# Designing a minibinder for a Negativicutes glutaredoxin

The target is glutaredoxin from Negativicutes.

Target sequence: MKNIKIFILHGCPYCHNAMKAWKELTAQEAYQGMTAEWIYEDEHPESAKGFDHYYCPSIFVDETKVYEAHPGDSYEVTAEKVREALNLAR

Starting binder sequence: GSEEERRREAERRKLTEEEIREIREKLYEAAIGRELSEEELEDIRLNVAAQIMDKYGLPPVYSIFRQIMRIAREEFEFIRRLRRLQ

The two are predicted to dock like this:
């Protein structure tokens, strides 16, 4: 199983969408037991070294960026990208 | 890298008076006259943040979230004071 890293920030509504999507998706049997490293970048900026991105949430599978949030991204867009990361990592 | 530099530039973006006014208005409309838990207040704040960021194309960076969190803290305190004056 590949590693999933998700960079987030406090107070970020798009990060909240990613957290909600993760919870809903990993409740499904297909993704049961899968985990991610959730990194609060505002508290741990050094942890983002080597993971080039502009915005949060940013989702990496190993070192490959799967998703980077943009203004206007819906919950559904974010949820599909979280699913994509889960599929790539399993 | 160059993406880190772009994020640092986005982190300098300050909310305009129009954006601040609209944030306060939306928070007030959602919270006034209601007795709300901390979880409900957080939901309101996050929903308003998403709406304003989408409308004005604000970057999803900590500086923007921090500014909105501060405005929300001030607005919810103002609403609490209004309830105590009733």

All structures and outcomes here are computed by a structural model, so they are plausible predictions that no measurement has verified.

## Candidate 1: R6V + R7P + R45K

Problem: What happens when three binder arginines, two in helix 1 and one in helix 3, become valine, proline and lysine?

Solution: R6V + R7P + R45K ranks lower than the starting design, which remains the current lead. Neither settles into a reliable position on the target, so contacts cannot explain the result. Proline may disturb helix 1, but its effect is not isolated.

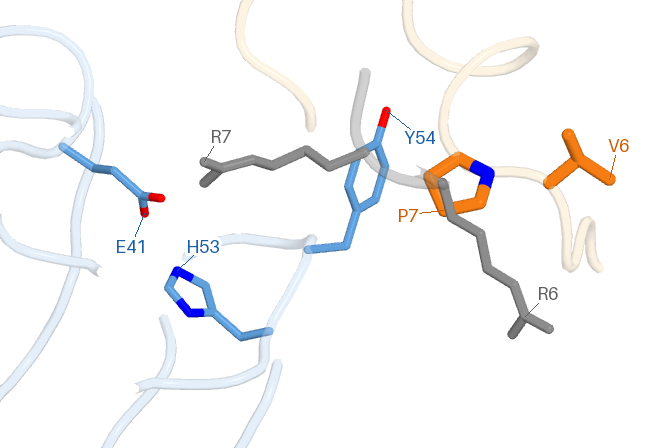
Binder swaps R6V and R7P with target E41, H53 and Y54, showing old side chains in gray, new ones in orange and target residues in blue. Each close-up shows one of several predicted models, with close polar atoms joined by dashes; the text goes by what most predictions agree on, which may be fewer bonds.

## Candidate 2: M69A

Problem: How does the binder fare with a methionine in helix 4 trimmed to alanine?

Solution: M69A is computed to be unfavorable and is dropped. It removes most of a flexible, nonpolar side chain, but with the binder's placement uncertain before and after, no lost contact can be identified.

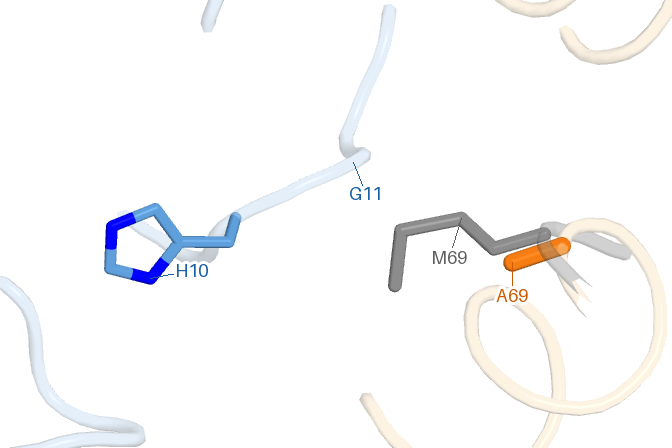
Binder swap M69A with target H10 and G11.

## Candidate 3: E3K + L58S + P60I

Problem: What follows from reversing a charge in helix 1 and changing two residues in the loop between helices 3 and 4?

Solution: E3K + L58S + P60I brings a predicted loss. The swaps alter charge, polarity and loop flexibility together, and the model still finds no dependable docking arrangement. The starting design stays.

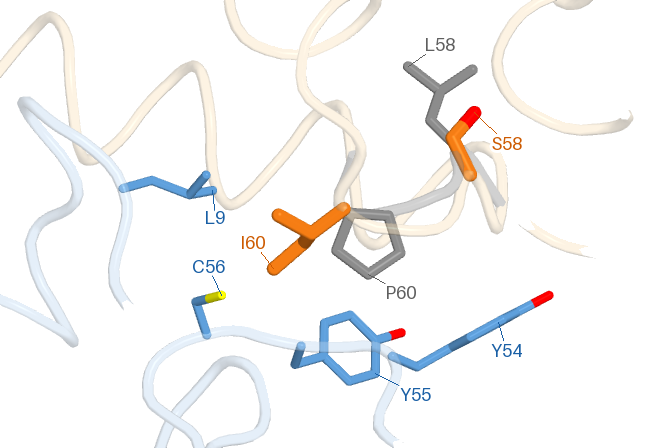
Binder swaps L58S and P60I with target L9, Y54, Y55 and C56, the old binder overlaid on the new pose.

## Candidate 4: L46F

Problem: What does an aromatic ring do in place of a leucine in helix 3?

Solution: L46F leaves the ranking essentially unchanged and is not kept. Phenylalanine offers a larger, flatter nonpolar surface, yet the binder's position remains unresolved.

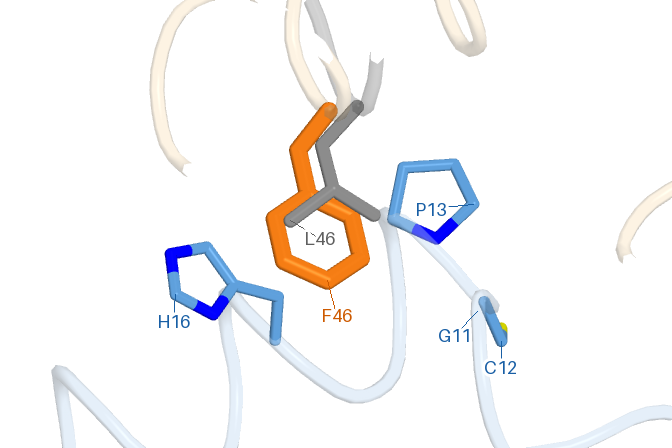
Binder swap L46F with target G11, C12, P13 and H16.

## Candidate 5: E4I + R7Y + L46F

Problem: How does the same phenylalanine fare when two charged residues in helix 1 also become uncharged?

Solution: E4I + R7Y + L46F ranks lower and is set aside, with no trustworthy interface to inspect. Because L46F alone was neutral, the helix 1 swaps are the likelier cause, though the three may interact.

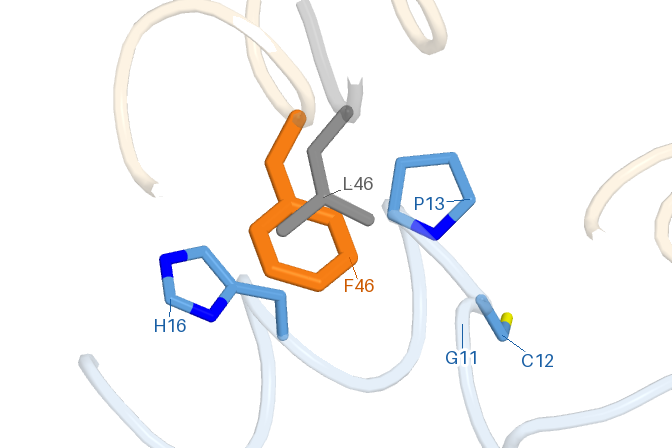
Binder swap L46F, one of this candidate's three, with target G11, C12, P13 and H16.

## Candidate 6: E3D + E4F + R6K

Problem: What comes of two charge-preserving swaps and a new phenylalanine near the start of helix 1?

Solution: E3D + E4F + R6K ranks about level with the current lead and is not adopted. Some contacts do emerge: binder D3 and K6 rest against target Y54, and K6 shares a backbone hydrogen bond with it. Binder F4 finds no lasting partner. D3 also lies near target D52, and repulsion between these acids may offset the new packing.

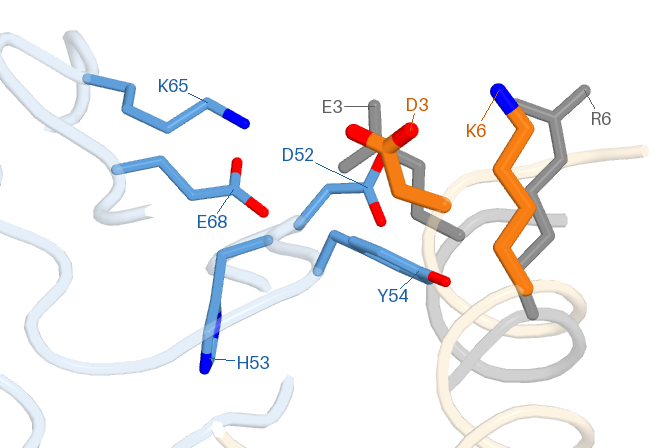
Binder swaps E3D and R6K with target D52, H53, Y54, K65 and E68.

## Candidate 7: L58W + P60Y + F65Y

Problem: What is the effect of two aromatic residues in the loop and an added hydroxyl in helix 4?

Solution: L58W + P60Y + F65Y is expected to reduce affinity and is discarded. All three side chains grow, but the modelled complex is too uncertain to show whether crowding is responsible.

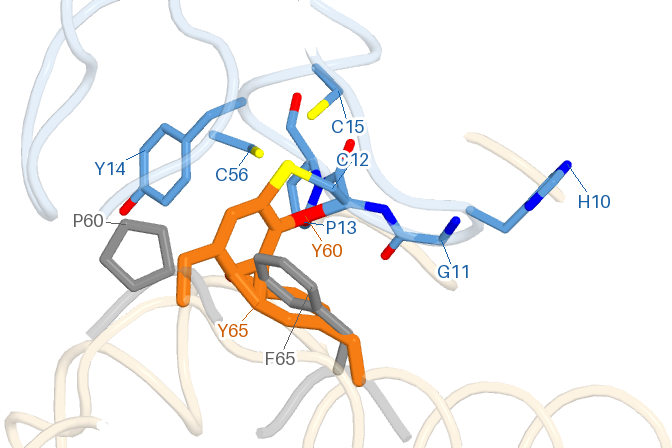
Binder swaps P60Y and F65Y with target residues H10 through C15 and C56.

## Candidate 8: A49Y

Problem: How does the design respond when an alanine in helix 3 grows into tyrosine?

Solution: A49Y is a predicted loss, so the starting design remains the current lead. The swap adds a ring with a polar tip, but the binder has no settled placement that could explain the outcome.

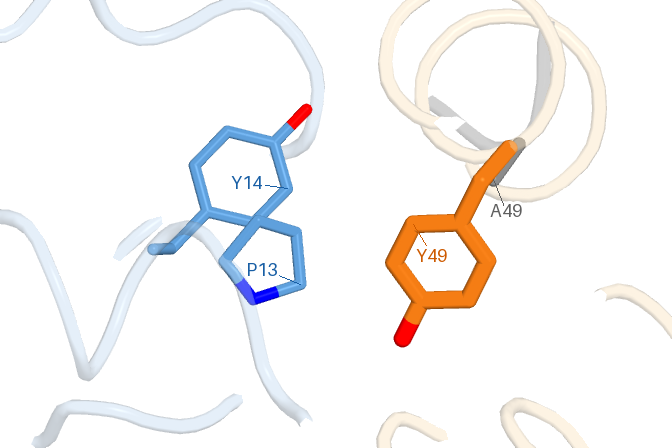
Binder swap A49Y with target P13 and Y14, the old binder overlaid on the new pose.

## Candidate 9: E3V + Y62A

Problem: What happens when a glutamate in helix 1 and a tyrosine in helix 4 both become small and nonpolar?

Solution: E3V + Y62A is computed to be favorable and becomes the current lead. The binder now has a defined position, with its V3 against target D52, H53 and Y54 and its A62 against target L9. Valine avoids putting an acid beside D52, and alanine may let helix 4 approach more closely. Neither swap was tested alone, so they share the credit.

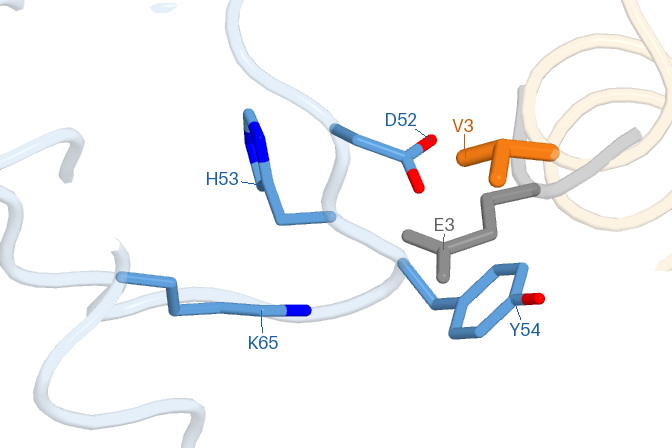
Binder swap E3V with target D52, H53, Y54 and K65.

## Candidate 10: R6N + L46N + M69L

Problem: How do asparagines in helices 1 and 3 combine with a leucine in helix 4?

Solution: R6N + L46N + M69L ranks lower and is rejected. In the current lead, binder R6 packs and hydrogen-bonds with target Y54, binder L46 covers target G11, P13 and H16, and binder M69 meets target H10 and G11. After the swaps, the placement becomes uncertain again. Polar asparagine may be a poor substitute for leucine against P13, although any of the three could contribute.

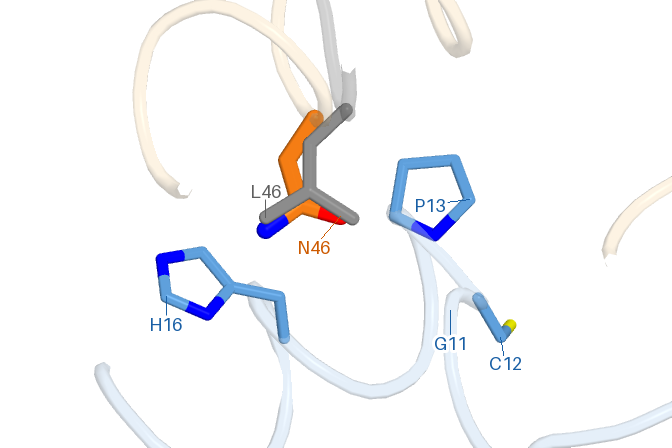
Binder swap L46N with target G11, C12, P13 and H16.

## Candidate 11: R6Q + A49W + P60L

Problem: What results from glutamine in helix 1, tryptophan in helix 3 and leucine in the loop?

Solution: R6Q + A49W + P60L produces a large predicted loss and is not kept. Beforehand, binder R6 engages target Y54, binder A49 touches target P13, and binder P60 lies against target Y14, Y55 and P71. Afterward, no reliable arrangement remains. Tryptophan may be too bulky beside P13, but this candidate cannot separate the swaps.

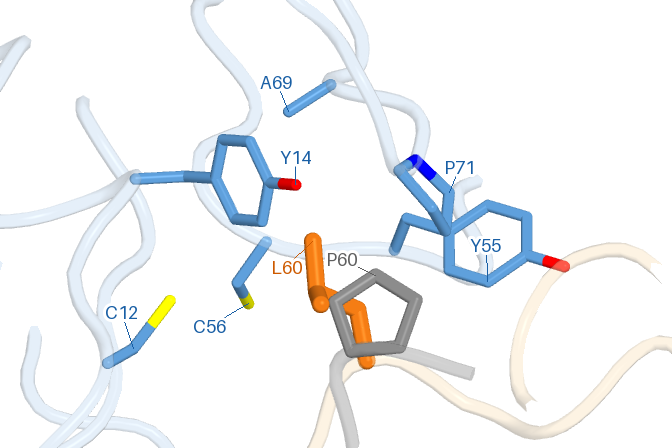
Binder swap P60L with target C12, Y14, Y55, C56, A69 and P71.

## Candidate 12: A50F + L58F

Problem: What do two phenylalanines do, one in helix 3 and one in the loop?

Solution: A50F + L58F ranks far lower, and the current lead stands. Binder A50 sits against target P13, whereas binder L58 only grazes target P71. With both enlarged, the binder loses its defined position. A ring may not fit where alanine meets P13, though that is an inference from a paired change.

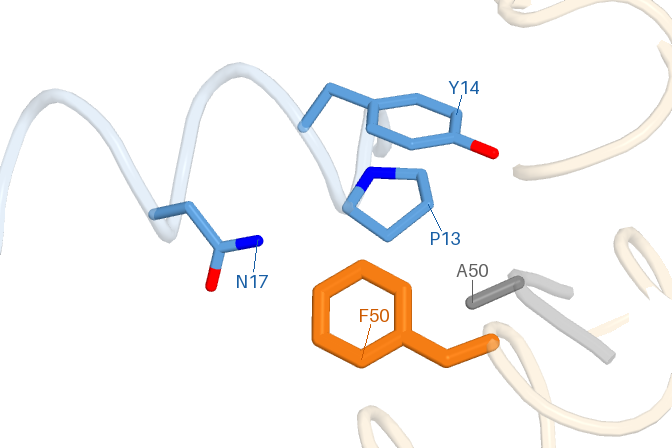
Binder swap A50F with target P13, Y14 and N17.

## Candidate 13: P60L

Problem: What does the loop's proline-to-leucine swap do on its own?

Solution: P60L is expected to enhance affinity greatly and gives the new current lead. Binder L60 keeps proline's contacts with target Y14, Y55 and P71 and also reaches target A69 and H70. Its longer nonpolar side chain probably fills this ring-lined site more fully. Nearby, binder R45 takes over from L46 in packing against target G11 and hydrogen-bonds to its backbone. The loss in candidate 11 therefore seems to come from the accompanying swaps.

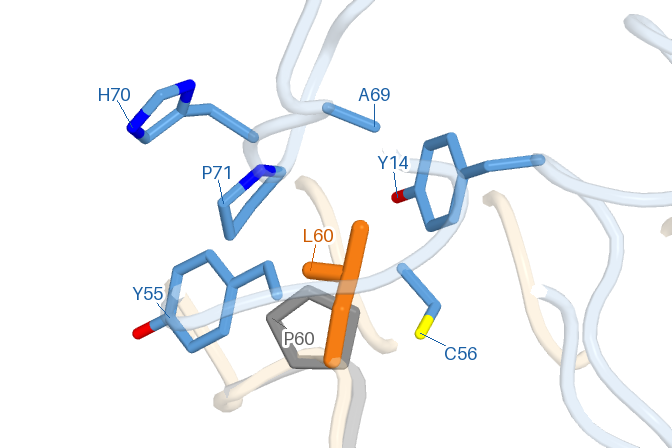
Binder swap P60L with target Y14, Y55, C56, A69, H70 and P71.

## Candidate 14: F65M

Problem: What happens when a phenylalanine in helix 4 becomes methionine?

Solution: F65M delivers a large predicted gain and is carried forward. Binder F65 touches target L9, G11, C12 and P13, while M65 keeps only L9 and C12. Elsewhere, binder M53 reaches target P13, binder R7 hydrogen-bonds to the backbone of target F51, and binder R6 trades its backbone hydrogen bond with target Y54 for one through a side chain. The slimmer, flexible methionine may let the whole binder seat better despite touching less itself.

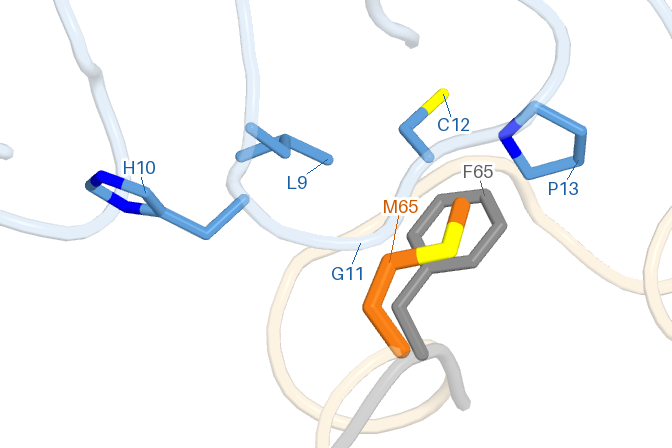
Binder swap F65M with target L9, H10, G11, C12 and P13.

## Candidate 15: L46I + L58F

Problem: How does the design fare when a leucine in helix 3 becomes isoleucine and one in the loop becomes phenylalanine?

Solution: L46I + L58F is computed to be unfavorable and is dropped. Binder I46 retains target P13 but loses target H16, perhaps because it branches closer to the backbone. Binder F58, like leucine, merely brushes target P71. The hydrogen bond from binder R7 to target F51 also disappears, as does the contact between binder D54 and target G72.

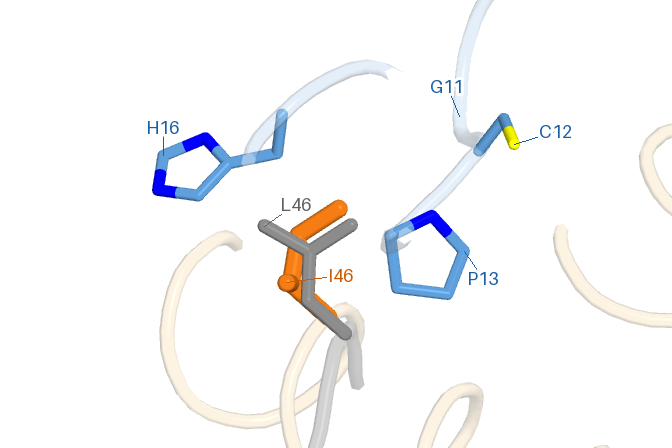
Binder swap L46I with target G11, C12, P13 and H16.

## Candidate 16: A10L + A49F + E77R

Problem: What follows from enlarging alanines in helices 1 and 3 while reversing a charge in helix 4?

Solution: A10L + A49F + E77R ranks higher, and all three swaps enter the current lead. Binder L10 reaches target Y54 and Y55, where alanine had no stable contact. Binder F49 stays on target P13, and binder position 77 has no consistent partner before or after.

Binder R7 gains packing and a backbone hydrogen bond with target A48, and the backbone of binder A50 hydrogen-bonds to target Y14. Meanwhile, binder R6 loses its hydrogen bond to target Y54, and binder R45 leaves target G11. Added nonpolar coverage plausibly outweighs these losses, but no single swap can be credited.

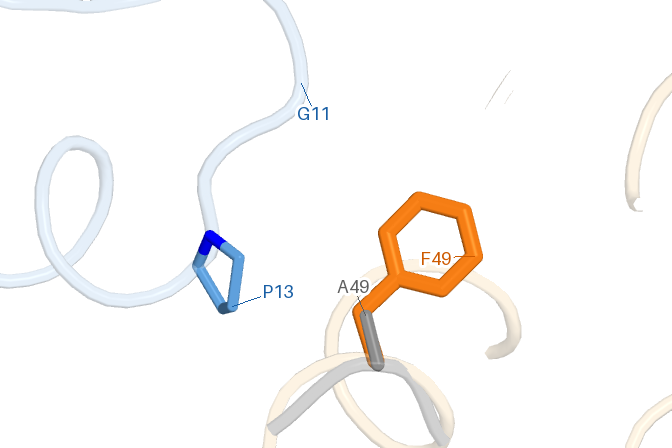
Binder swap A49F with target G11 and P13.

## Candidate 17: M53W + M65V

Problem: What is the effect of making a methionine in helix 3 larger and one in helix 4 smaller?

Solution: M53W + M65V makes little predicted difference, so both methionines stay. Binder W53 adds target P71 to the existing contacts with P13 and Y14. Binder V65 keeps target L9 and G11, both touched by M65 in the current lead, but loses C12. Binder L60 also loses its packing against target C56. These changes may cancel out.

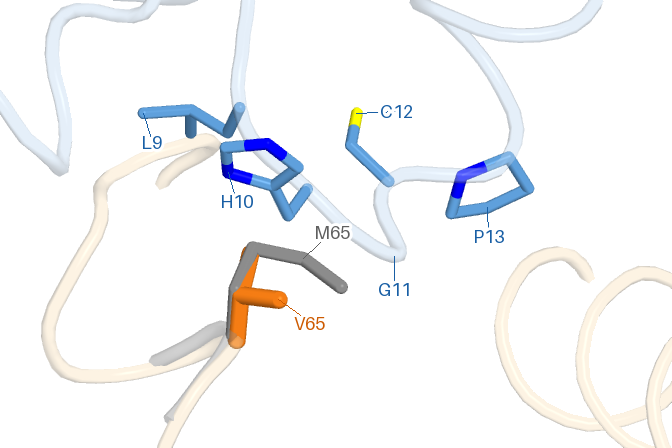
Binder swap M65V with target L9, H10, G11, C12 and P13.

## Candidate 18: M69R

Problem: What does a positive charge do at position 69 in helix 4?

Solution: The ranking holds steady with M69R, which is not adopted. Binder M69 only skims target G11, while R69 lies against target H10. The position appears to be at the rim of the interface, where a long charged side chain is tolerated.

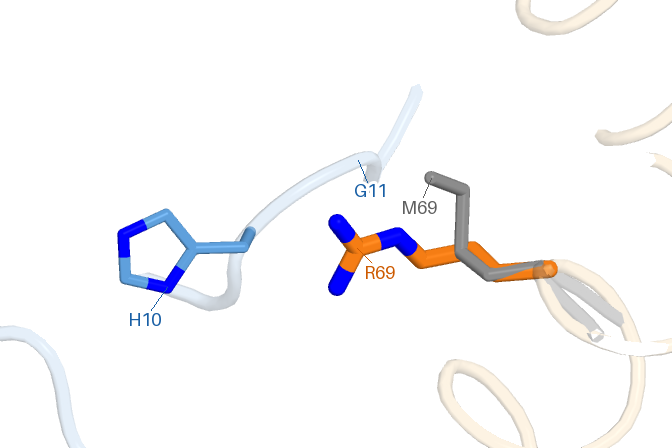
Binder swap M69R with target H10 and G11.

## Candidate 19: R6M

Problem: What happens when an arginine in helix 1 becomes a long, uncharged methionine?

Solution: R6M is computed to be roughly neutral, and the current lead is retained. Both side chains pack against target Y54, suggesting that their nonpolar length matters more here than charge. The hydrogen bond between binder A50 and target Y14 is lost without an evident penalty.

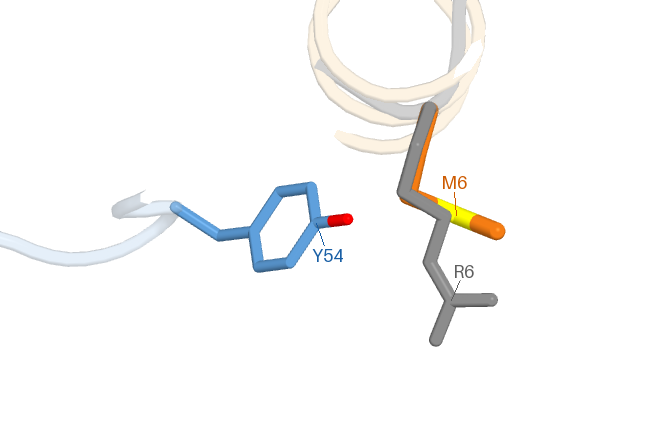
Binder swap R6M with target Y54.

## The resulting design

Candidate 16 is the best overall. It carries E3V + A10L + A49F + P60L + Y62A + F65M + E77R, ranks far above the start and has a confidently predicted interface.

Final binder sequence: GSVEERRRELERRKLTEEEIREIREKLYEAAIGRELSEEELEDIRLNVFAQIMDKYGLPLVASIMRQIMRIAREEFRFIRRLRRLQ

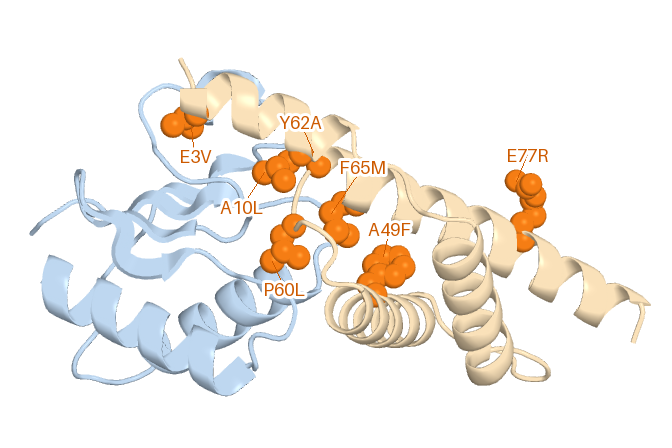
The whole final complex, with the target in pale blue, the binder in pale orange and side chains that differ from the start as orange spheres.

## What this target wants from a binder

The predictions favor well-fitted nonpolar side chains, with the clearest evidence at binder positions 60 and 65. Leucine at 60 nestles among target Y14, Y55, C56, A69, H70 and P71 and shares a backbone-to-backbone hydrogen bond with C56. Its neighbors P59 and V61 cover target Y55. At 65, flexible methionine is preferred over phenylalanine against target L9, G11 and C12, with small binder A62 nearby against target D42.

Around target P13, the favored binder residues are L46, F49, A50 and M53. Position 50 seems best kept small. Position 49 accepts phenylalanine, although tyrosine and tryptophan appeared in lower-ranked candidates based on earlier leads.

Along helix 1, the predictions favor nonpolar V3 and L10 and a long side chain at 6, all against target Y54. Binder R7 adds hydrogen bonds to the backbone of target A48, F51 and H53.

The predictions caution against an acid at binder position 3 near target D52, asparagine or isoleucine at 46, a ring at 50 and extra bulk at 58. These warnings are tentative because they rest on combined swaps.